# Antibody Fv design against a DUF433 domain protein

Target, a DUF433 domain-containing protein from the Microgenomates group: MTALIQQNPKILGGQPIMKGTRIPVSRVLALIAMNYTAEEIRKELPDIKGFTNQDFVSILSHFGTQIAQ

Starting Fv: VH: QVQLQQSGDDLVKPGASVKLSCKASGYTITSHPIDWIKQRPGQGLEWIGRIIIRNGKIYYNEIFKGKATLTVDISSSTAYIQLSSLSSEDSAVYFCARDYRLSLVLKYWGQGTSVTVSS VL: DIQMTQSPASLSASVGETVTITCRTSGDDSVWFAWYQQKQGKSPQLLVYNYDNLVDGVPSRFSGSGSVTQYTLKISSLQPEDFGNYYCQHADIAPTTFGGGTKVEIK

The two are predicted to dock like this:
Amino acid sequence: MTALIQQNPKILGGQPIMKGTRIPVSRVLALIAMNYTAEEIRKELPDIKGFTNQDFVSILSHFGTQIAQ
Amino acid sequence: QVQLQQSGDDLVKPGASVKLSCKASGYTITSHPIDWIKQRPGQGLEWIGRIIIRNGKIYYNEIFKGKATLTVDISSSTAYIQLSSLSSEDSAVYFCARDYRLSLVLKYWGQGTSVTVSS
Amino acid sequence: DIQMTQSPASLSASVGETVTITCRTSGDDSVWFAWYQQKQGKSPQLLVYNYDNLVDGVPSRFSGSGSVTQYTLKISSLQPEDFGNYYCQHADIAPTTFGGGTKVEIK
Repeated sequence: MTALIQQNPKILGGQPIMKGTRIPVSRVLALIAMNYTAEEIRKELPDIKGFTNQDFVSILSHFGTQIAQ
Repeated sequence: QVQLQQSGDDLVKPGASVKLSCKASGYTITSHPIDWIKQRPGQGLEWIGRIIIRNGKIYYNEIFKGKATLTVDISSSTAYIQLSSLSSEDSAVYFCARDYRLSLVLKYWGQGTSVTVSS
Repeated sequence: DIQMTQSPASLSASVGETVTITCRTSGDDSVWFAWYQQKQGKSPQLLVYNYDNLVDGVPSRFSGSGSVTQYTLKISSLQPEDFGNYYCQHADIAPTTFGGGTKVEIK
């Protein structure tokens, strides 16, 4: 997960962001909840174009596990 | 090239209903939500609701539940708002708008439709 | 539910002055924060998205900043075409909330 997500108190108040970008994970999760595909999300947010479908699955699994705890 | 063309202004009687249209062009209407915004004369912007056309979900500002109904006709690329039981408080300009790059902030605005509820 | 407090409600300024408009949110954090300009009788125009990204074609004298619960729009070297109403927005899936507005008038 540290390869995919970072937190910095000086960026967006320390919200989890997609590593190497200023894009919060919460924005990506909201788009998935609106039923957009990873391909469509990467098209609109080119800063995360390097994130693979497996990377998105890993992020979703990570946050889904936290909710279930 | 993205454009939202709204229907013409309306003068309506109290207690009636009105249906306003917003025709989208320059993109596929299912690829982005459509928002509706109310602005009374001399007043600020008031969010009415959002239709997520991709999945069919509709979200309303609580104060507009029962007042506003959002629909879309995908085949004509047209979104609609219906306002029921009109009163003087409903006299306003109504805007439709589309987001910028799936950010939920509103880049593309219709020209607005003025609804006047006569006394 | 997000409460937005936009200040000031109005201000008067001369051409060439620098003005600042502030929006404070009720404790929720959002990167989906925006600023709009609206001239009399026209639709709102998006100026800033993601709290500090300038929309292409918007003059560089506009800048957005902020974090967590406080966001600022700065207009440096005010021009005659900048007079009008300004609104902030805290965007979310639902609800999305606009600030009450700031009227910027010529002094």

The site combines target helix residues S26, R27, A30, L31, A33, M34, E40 and E44 with loop residues L12, G13, Q15, P24, N35 and Y36. Initially the heavy chain covers the target's M34–E44 stretch, while the light chain lies over L12, Q15, R22, P24, R27 and A30. Numbering is sequential along each chain, not by an antibody scheme. All structures and effects here are model predictions, and none has been tested experimentally.

## CDR-H2 and the light-chain loops

Round 1 combines heavy R54H, N55S and L104V with light Y51T, and is predicted to be damaging. In the starting design, heavy R54 forms a salt bridge with target E40, heavy N55 rests on target N35, and heavy L104 on target M34. Light Y51 lies against target L12 and hydrogen-bonds to R22. The variant has no reliable pose, so the cause is unresolved.

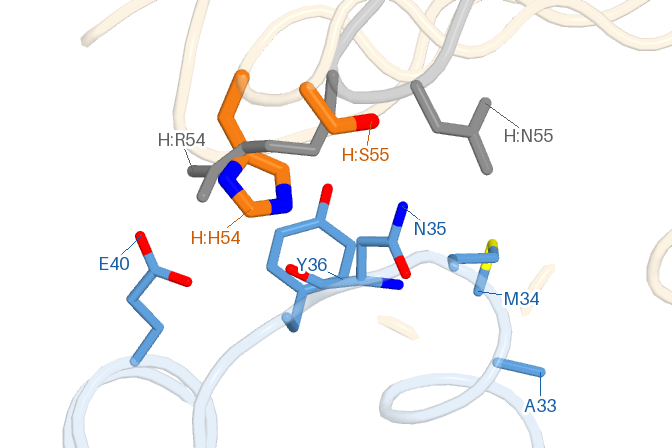
Heavy R54H and N55S near target N35, Y36 and E40, with old side chains gray, new ones orange and target residues blue. Dashes in these pictures mark polar contacts in a single prediction; the description keeps to bonds found in a majority of the models.

Round 2 pairs heavy N55F with light Y51V, also predicted to be damaging. The model cannot place this variant with confidence. Like threonine before it, valine lacks the ring and reach of light Y51, a possible shared cause, though heavy N55 changes both times too.

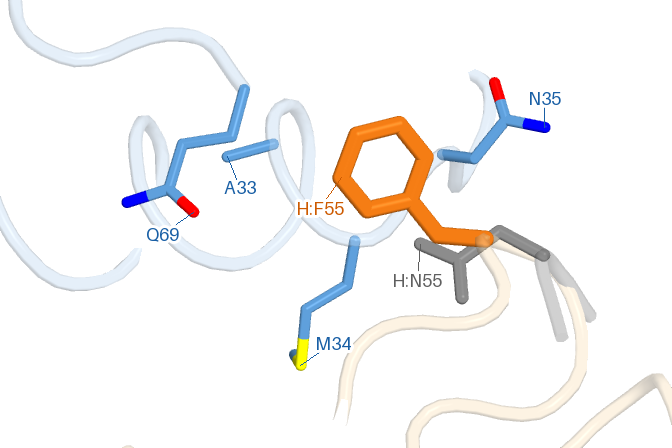
Heavy N55F near target A33, M34 and N35.

In round 3, heavy P33G and R101H with light V31T and W32L are predicted to be severely damaging. No dependable pose remains. The original heavy residues only graze the target, whereas light V31 covers target L12 and P24, and light W32 covers R27 and A30. Losing tryptophan's broad face may matter.

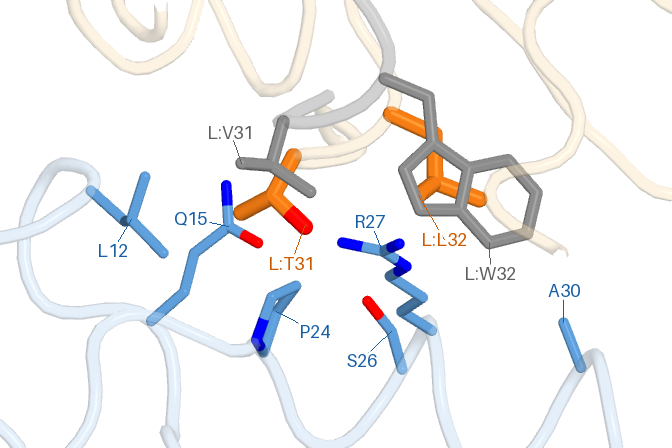
Light V31T and W32L near target L12, P24, R27 and A30.

Round 4 brings heavy I53L with light V31T, V55I and I93L, a set predicted to be advantageous and carried forward. Heavy 53 and light 55 make no lasting target contact, and the light 31 and 93 contacts loosen. Backbone hydrogen bonds appear from heavy R54 to target N35 and from light D29 to target Q15, so the benefit may be indirect.

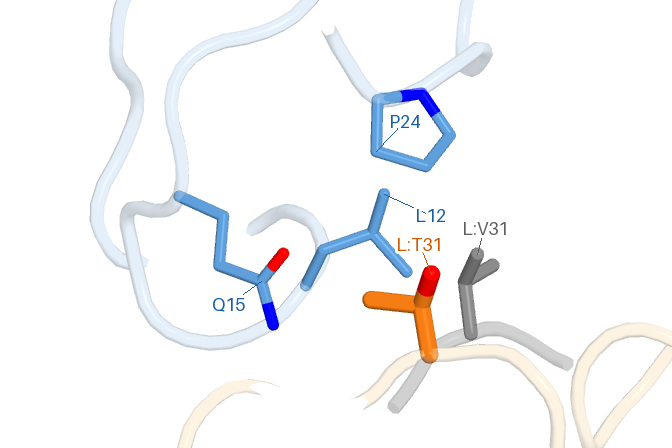
Light V31T near target L12, Q15 and P24.

Round 5, heavy R54G with light D29N, S30V and Y51F, is predicted to be very damaging. The pose becomes uncertain. Glycine cannot supply heavy R54's salt bridge to target E40, and phenylalanine lacks the hydroxyl that light Y51 offers target R22. Light D29 and S30, both beside target Q15, could also contribute.

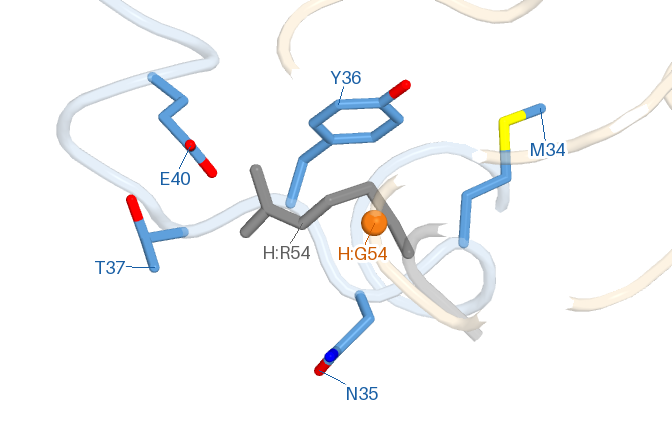
Heavy R54G near target N35, Y36 and E40.

## CDR-H1, CDR-H3 and their surroundings

Round 6 introduces heavy S31D, G56L and K57Q with light P95S. The combination is predicted to be advantageous and becomes the running best. Heavy 31 keeps its hydrogen bond to target Y36, which uses the backbone, and the other positions have no stable target contact. Light Y51 loses its bond to target R22. These contacts do not explain the gain.

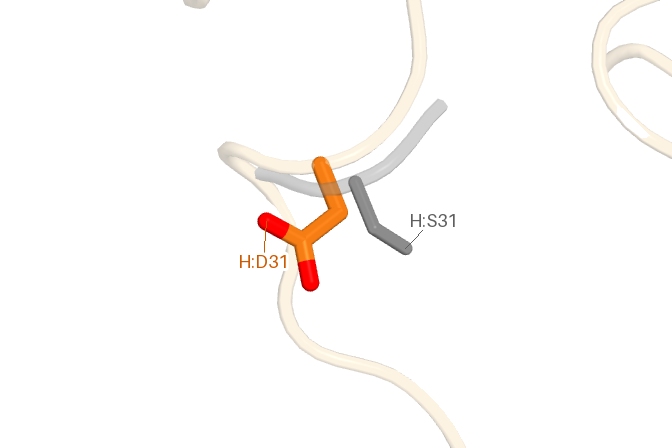
Heavy S31D, with no target residue close enough to be drawn.

For round 7, heavy D31F, L102W and L104A with light S30H, the prediction is strongly damaging. In the running best, heavy L102 fits against target Y36 and E44, and heavy L104 against M34. Tryptophan may crowd the first spot and alanine underfill the second, but there is no trustworthy pose to confirm this.

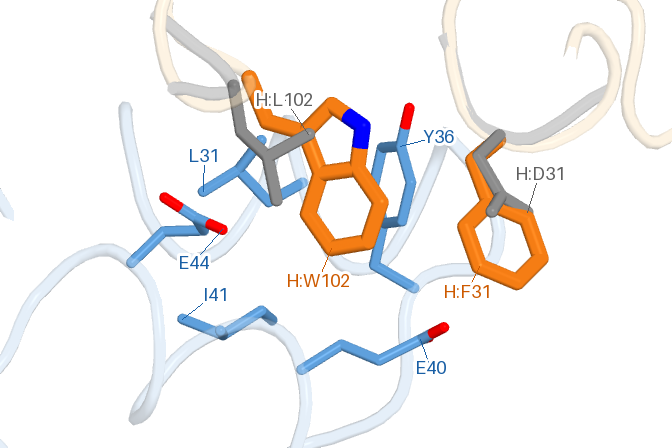
Heavy L102W and D31F near target Y36, E40 and E44, with the variant laid onto the earlier design's pose.

Round 8 makes light W32G and D52E, predicted to be damaging. Light E52 preserves the salt bridge to target R22, while glycine gives up all of the tryptophan's packing on target R27, A30 and L31. That loss is the likelier cause, and a new backbone hydrogen bond from heavy R101 to target R27 apparently does not offset it.

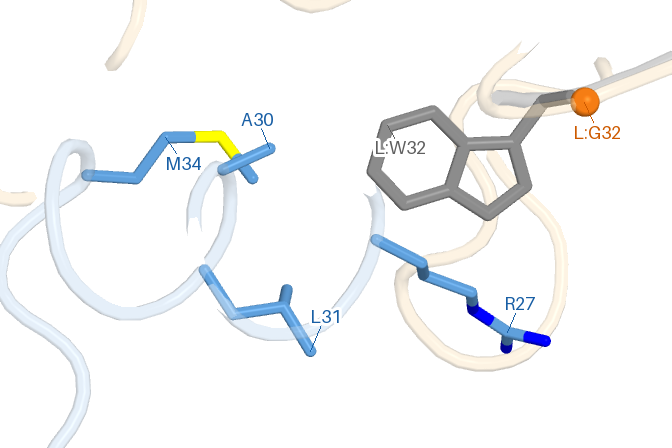
Light W32G near target R27, A30 and L31.

Heavy I29F and D99P, in round 9, are predicted to be advantageous and are kept. Neither position holds a steady target contact, yet heavy L102 gains packing on target E40 and a backbone hydrogen bond to E44. Heavy R54 and N55 shed some packing, and light D52 loses its salt bridge to target R22. The edits may reshape the heavy loops from within.

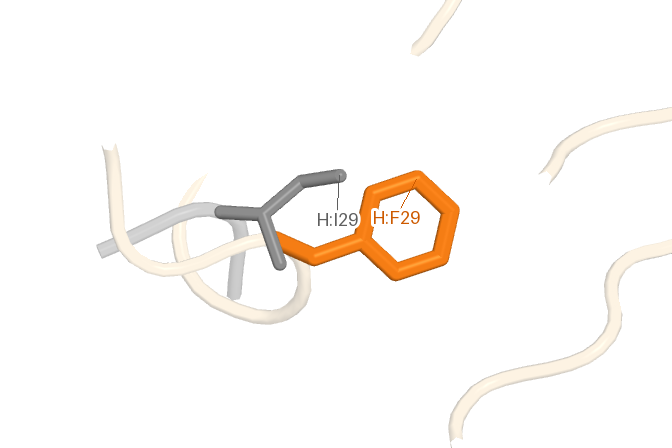
Heavy I29F, with no target residue near enough to be drawn.

## Around target M34 and the acidic helix

Round 10 tries heavy I52L, R54H and R101T with light W32Y, and is predicted to be highly damaging. No convincing pose emerges. In the running best, heavy R54 and R101 form salt bridges with target E40 and E44 respectively, so removing both arginines plausibly costs much of the charge pairing. The residues covering target M34 and the R27–L31 patch change too.

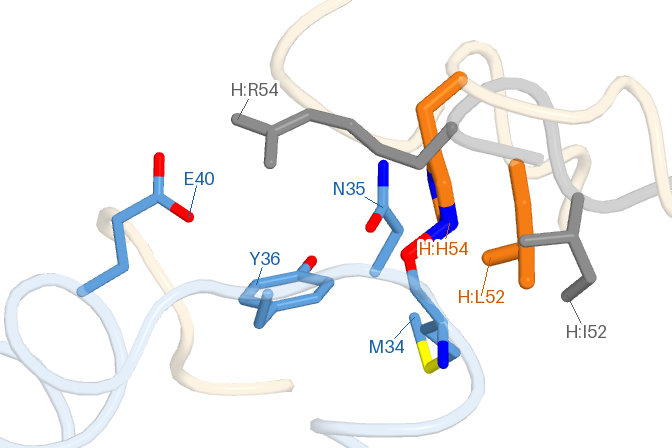
Heavy R54H and I52L near target M34, Y36 and E40.

In round 11, heavy N55D and L104F with light W32L and L93D are predicted to be severely damaging. The variant's placement is unclear. Heavy N55 hydrogen-bonds to the backbone of target A33, and aspartate lacks its amide donor. Heavy L104 and light L93 both rest on target M34, where a ring or a charge may fit poorly, and light 32 shrinks again.

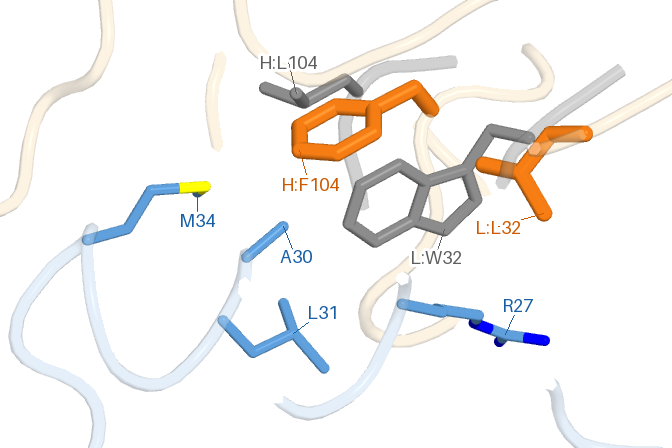
Light W32L and heavy L104F near target R27, A30, L31 and M34.

Round 12, heavy I52V with L104I, is predicted to be tolerated, leaving the running best in place. Both new side chains still pack on target M34, whose flexible side chain can probably accommodate similar aliphatic shapes. Added contacts from light N50 to target R27 and light L93 to target A30 bring no clear benefit.

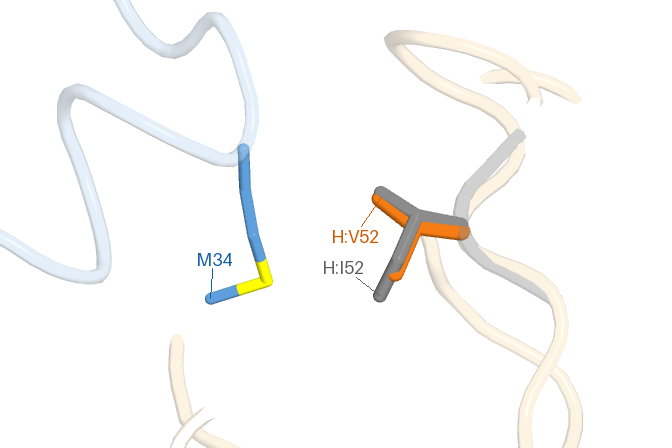
Heavy I52V beside target M34.

Round 13 joins heavy R54I to light S30T, T31V and W32Y, with a strongly damaging predicted effect. In the running best, light S30 hydrogen-bonds to target Q15, and light T31 to target S26 and R27. Valine removes the threonine hydroxyl, tyrosine offers less surface than tryptophan, and isoleucine cannot pair with target E40. Without a credible pose, these costs cannot be separated.

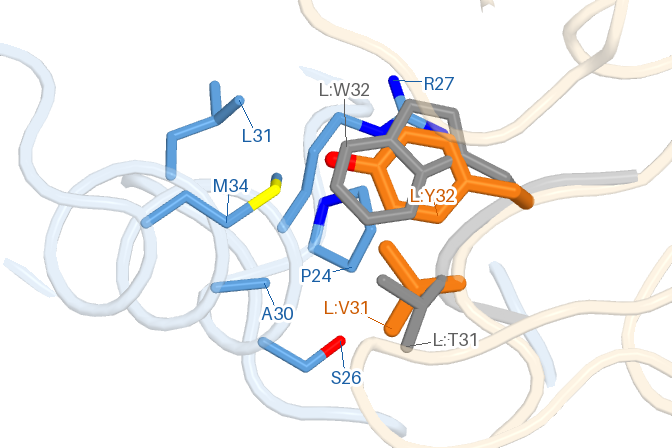
Light W32Y and T31V near target S26, R27, A30 and L31, with the variant laid onto the earlier design's pose.

Heavy R101Y and L102K make up round 14 and are predicted to be damaging. Lysine retains the leucine's contacts with target Y36, E40 and E44. Tyrosine only brushes target E44 and loses the salt bridge, which points to heavy 101 as the likelier cause.

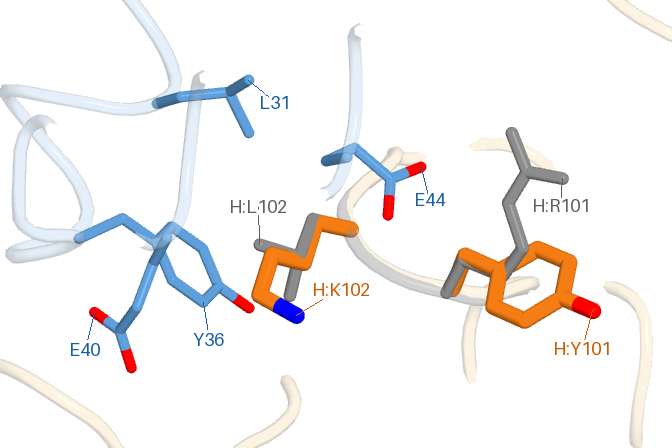
Heavy L102K and R101Y near target Y36, E40 and E44.

Round 15 combines heavy R54I with light D29P, T31R and L93F, and is predicted to be very damaging. Again the model finds no reliable pose. Besides the loss of heavy R54's salt bridge, arginine at light 31 would put positive charge beside target R27, and phenylalanine at light 93 may crowd target M34.

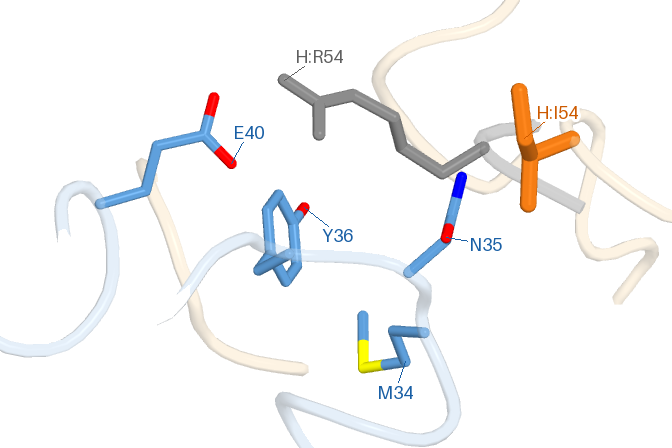
Heavy R54I near target N35, Y36 and E40.

## The Q15 edge and CDR-L3

In round 16, heavy I52L with light S30G is predicted to be tolerated, and the running best stands. Leucine still covers target M34, now joined by heavy P33, and glycine bonds to target Q15 through its backbone. This suggests that the serine hydroxyl is dispensable and that heavy I52L was not the main problem in round 10.

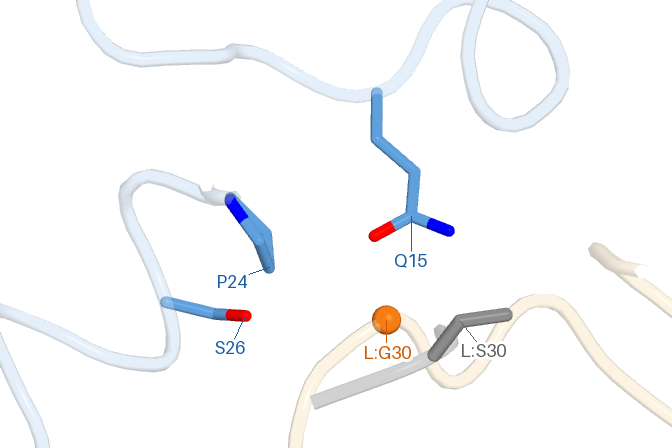
Light S30G near target Q15, P24 and S26.

Round 17 makes heavy V105E and K107A with light S30G and L93V. It is predicted to be tolerated and is not carried forward. The heavy positions have no persistent target contact, light G30 again bonds to target Q15, and light V93 reaches both target A30 and M34. Added contacts from light W32 and N50 may balance heavy L102's lost backbone bond to target E44.

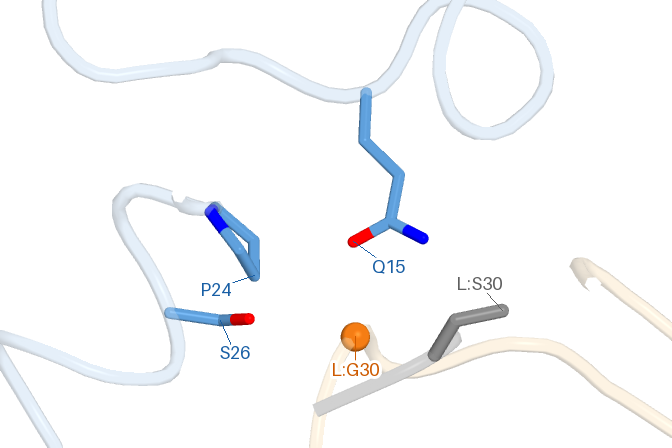
Light S30G beside target Q15, with P24 and S26 nearby.

Round 18, heavy D31E, I52M and L102S with light L93N, is predicted to be damaging. Heavy M52 and light N93 stay on target M34, and new hydrogen bonds link heavy S102 to target E44 and light N93 to the target A30 backbone. However, heavy 31 loses its bond to target Y36, heavy 102 its packing on E40, and the unedited heavy R101 its salt bridge to E44. These losses seem to outweigh the gains.

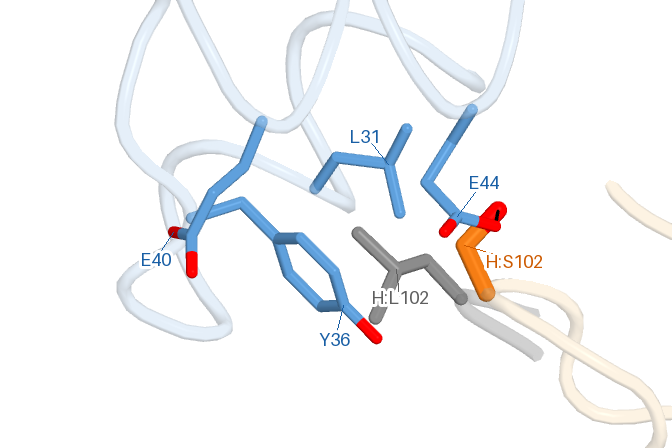
Heavy L102S near target L31, Y36, E40 and E44.

## What the target wants

The best design overall comes from round 9. It carries heavy I29F, S31D, I53L, G56L, K57Q and D99P with light V31T, V55I, I93L and P95S. It is predicted to be far better than the start, though its modelled interface is only moderately certain.

Final Fv: VH: QVQLQQSGDDLVKPGASVKLSCKASGYTFTDHPIDWIKQRPGQGLEWIGRIILRNLQIYYNEIFKGKATLTVDISSSTAYIQLSSLSSEDSAVYFCARPYRLSLVLKYWGQGTSVTVSS VL: DIQMTQSPASLSASVGETVTITCRTSGDDSTWFAWYQQKQGKSPQLLVYNYDNLIDGVPSRFSGSGSVTQYTLKISSLQPEDFGNYYCQHADLASTTFGGGTKVEIK

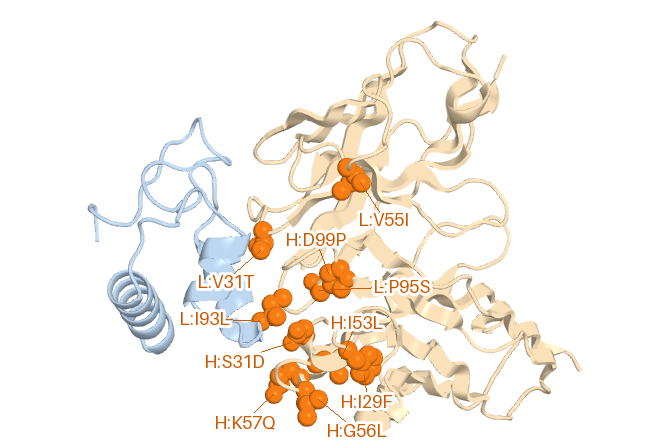
The final complex, with the target pale blue, the binder pale orange and side chains that differ from the start as orange spheres.

The predictions favor arginines at heavy 54 and 101 to meet target E40 and E44, and tryptophan at light 32 across target R27, A30 and L31. Every variant replacing one of these fares worse, although always alongside other edits. Target M34 suits medium aliphatic side chains at heavy 52, heavy 104 and light 93, with some freedom of shape. Leucine at heavy 102 fits against target Y36, E40 and E44.

Around this core, the favored hydrogen bonds run from heavy D31 to target Y36, heavy N55 to A33, light S30 or G30 to Q15, light T31 to S26 and R27, and light Y51 to R27. The predictions argue against removing either salt bridge, shrinking light W32 or Y51, or bringing new rings or charges onto target M34. Positions with no direct contact remain worth varying, since every advantageous set includes some.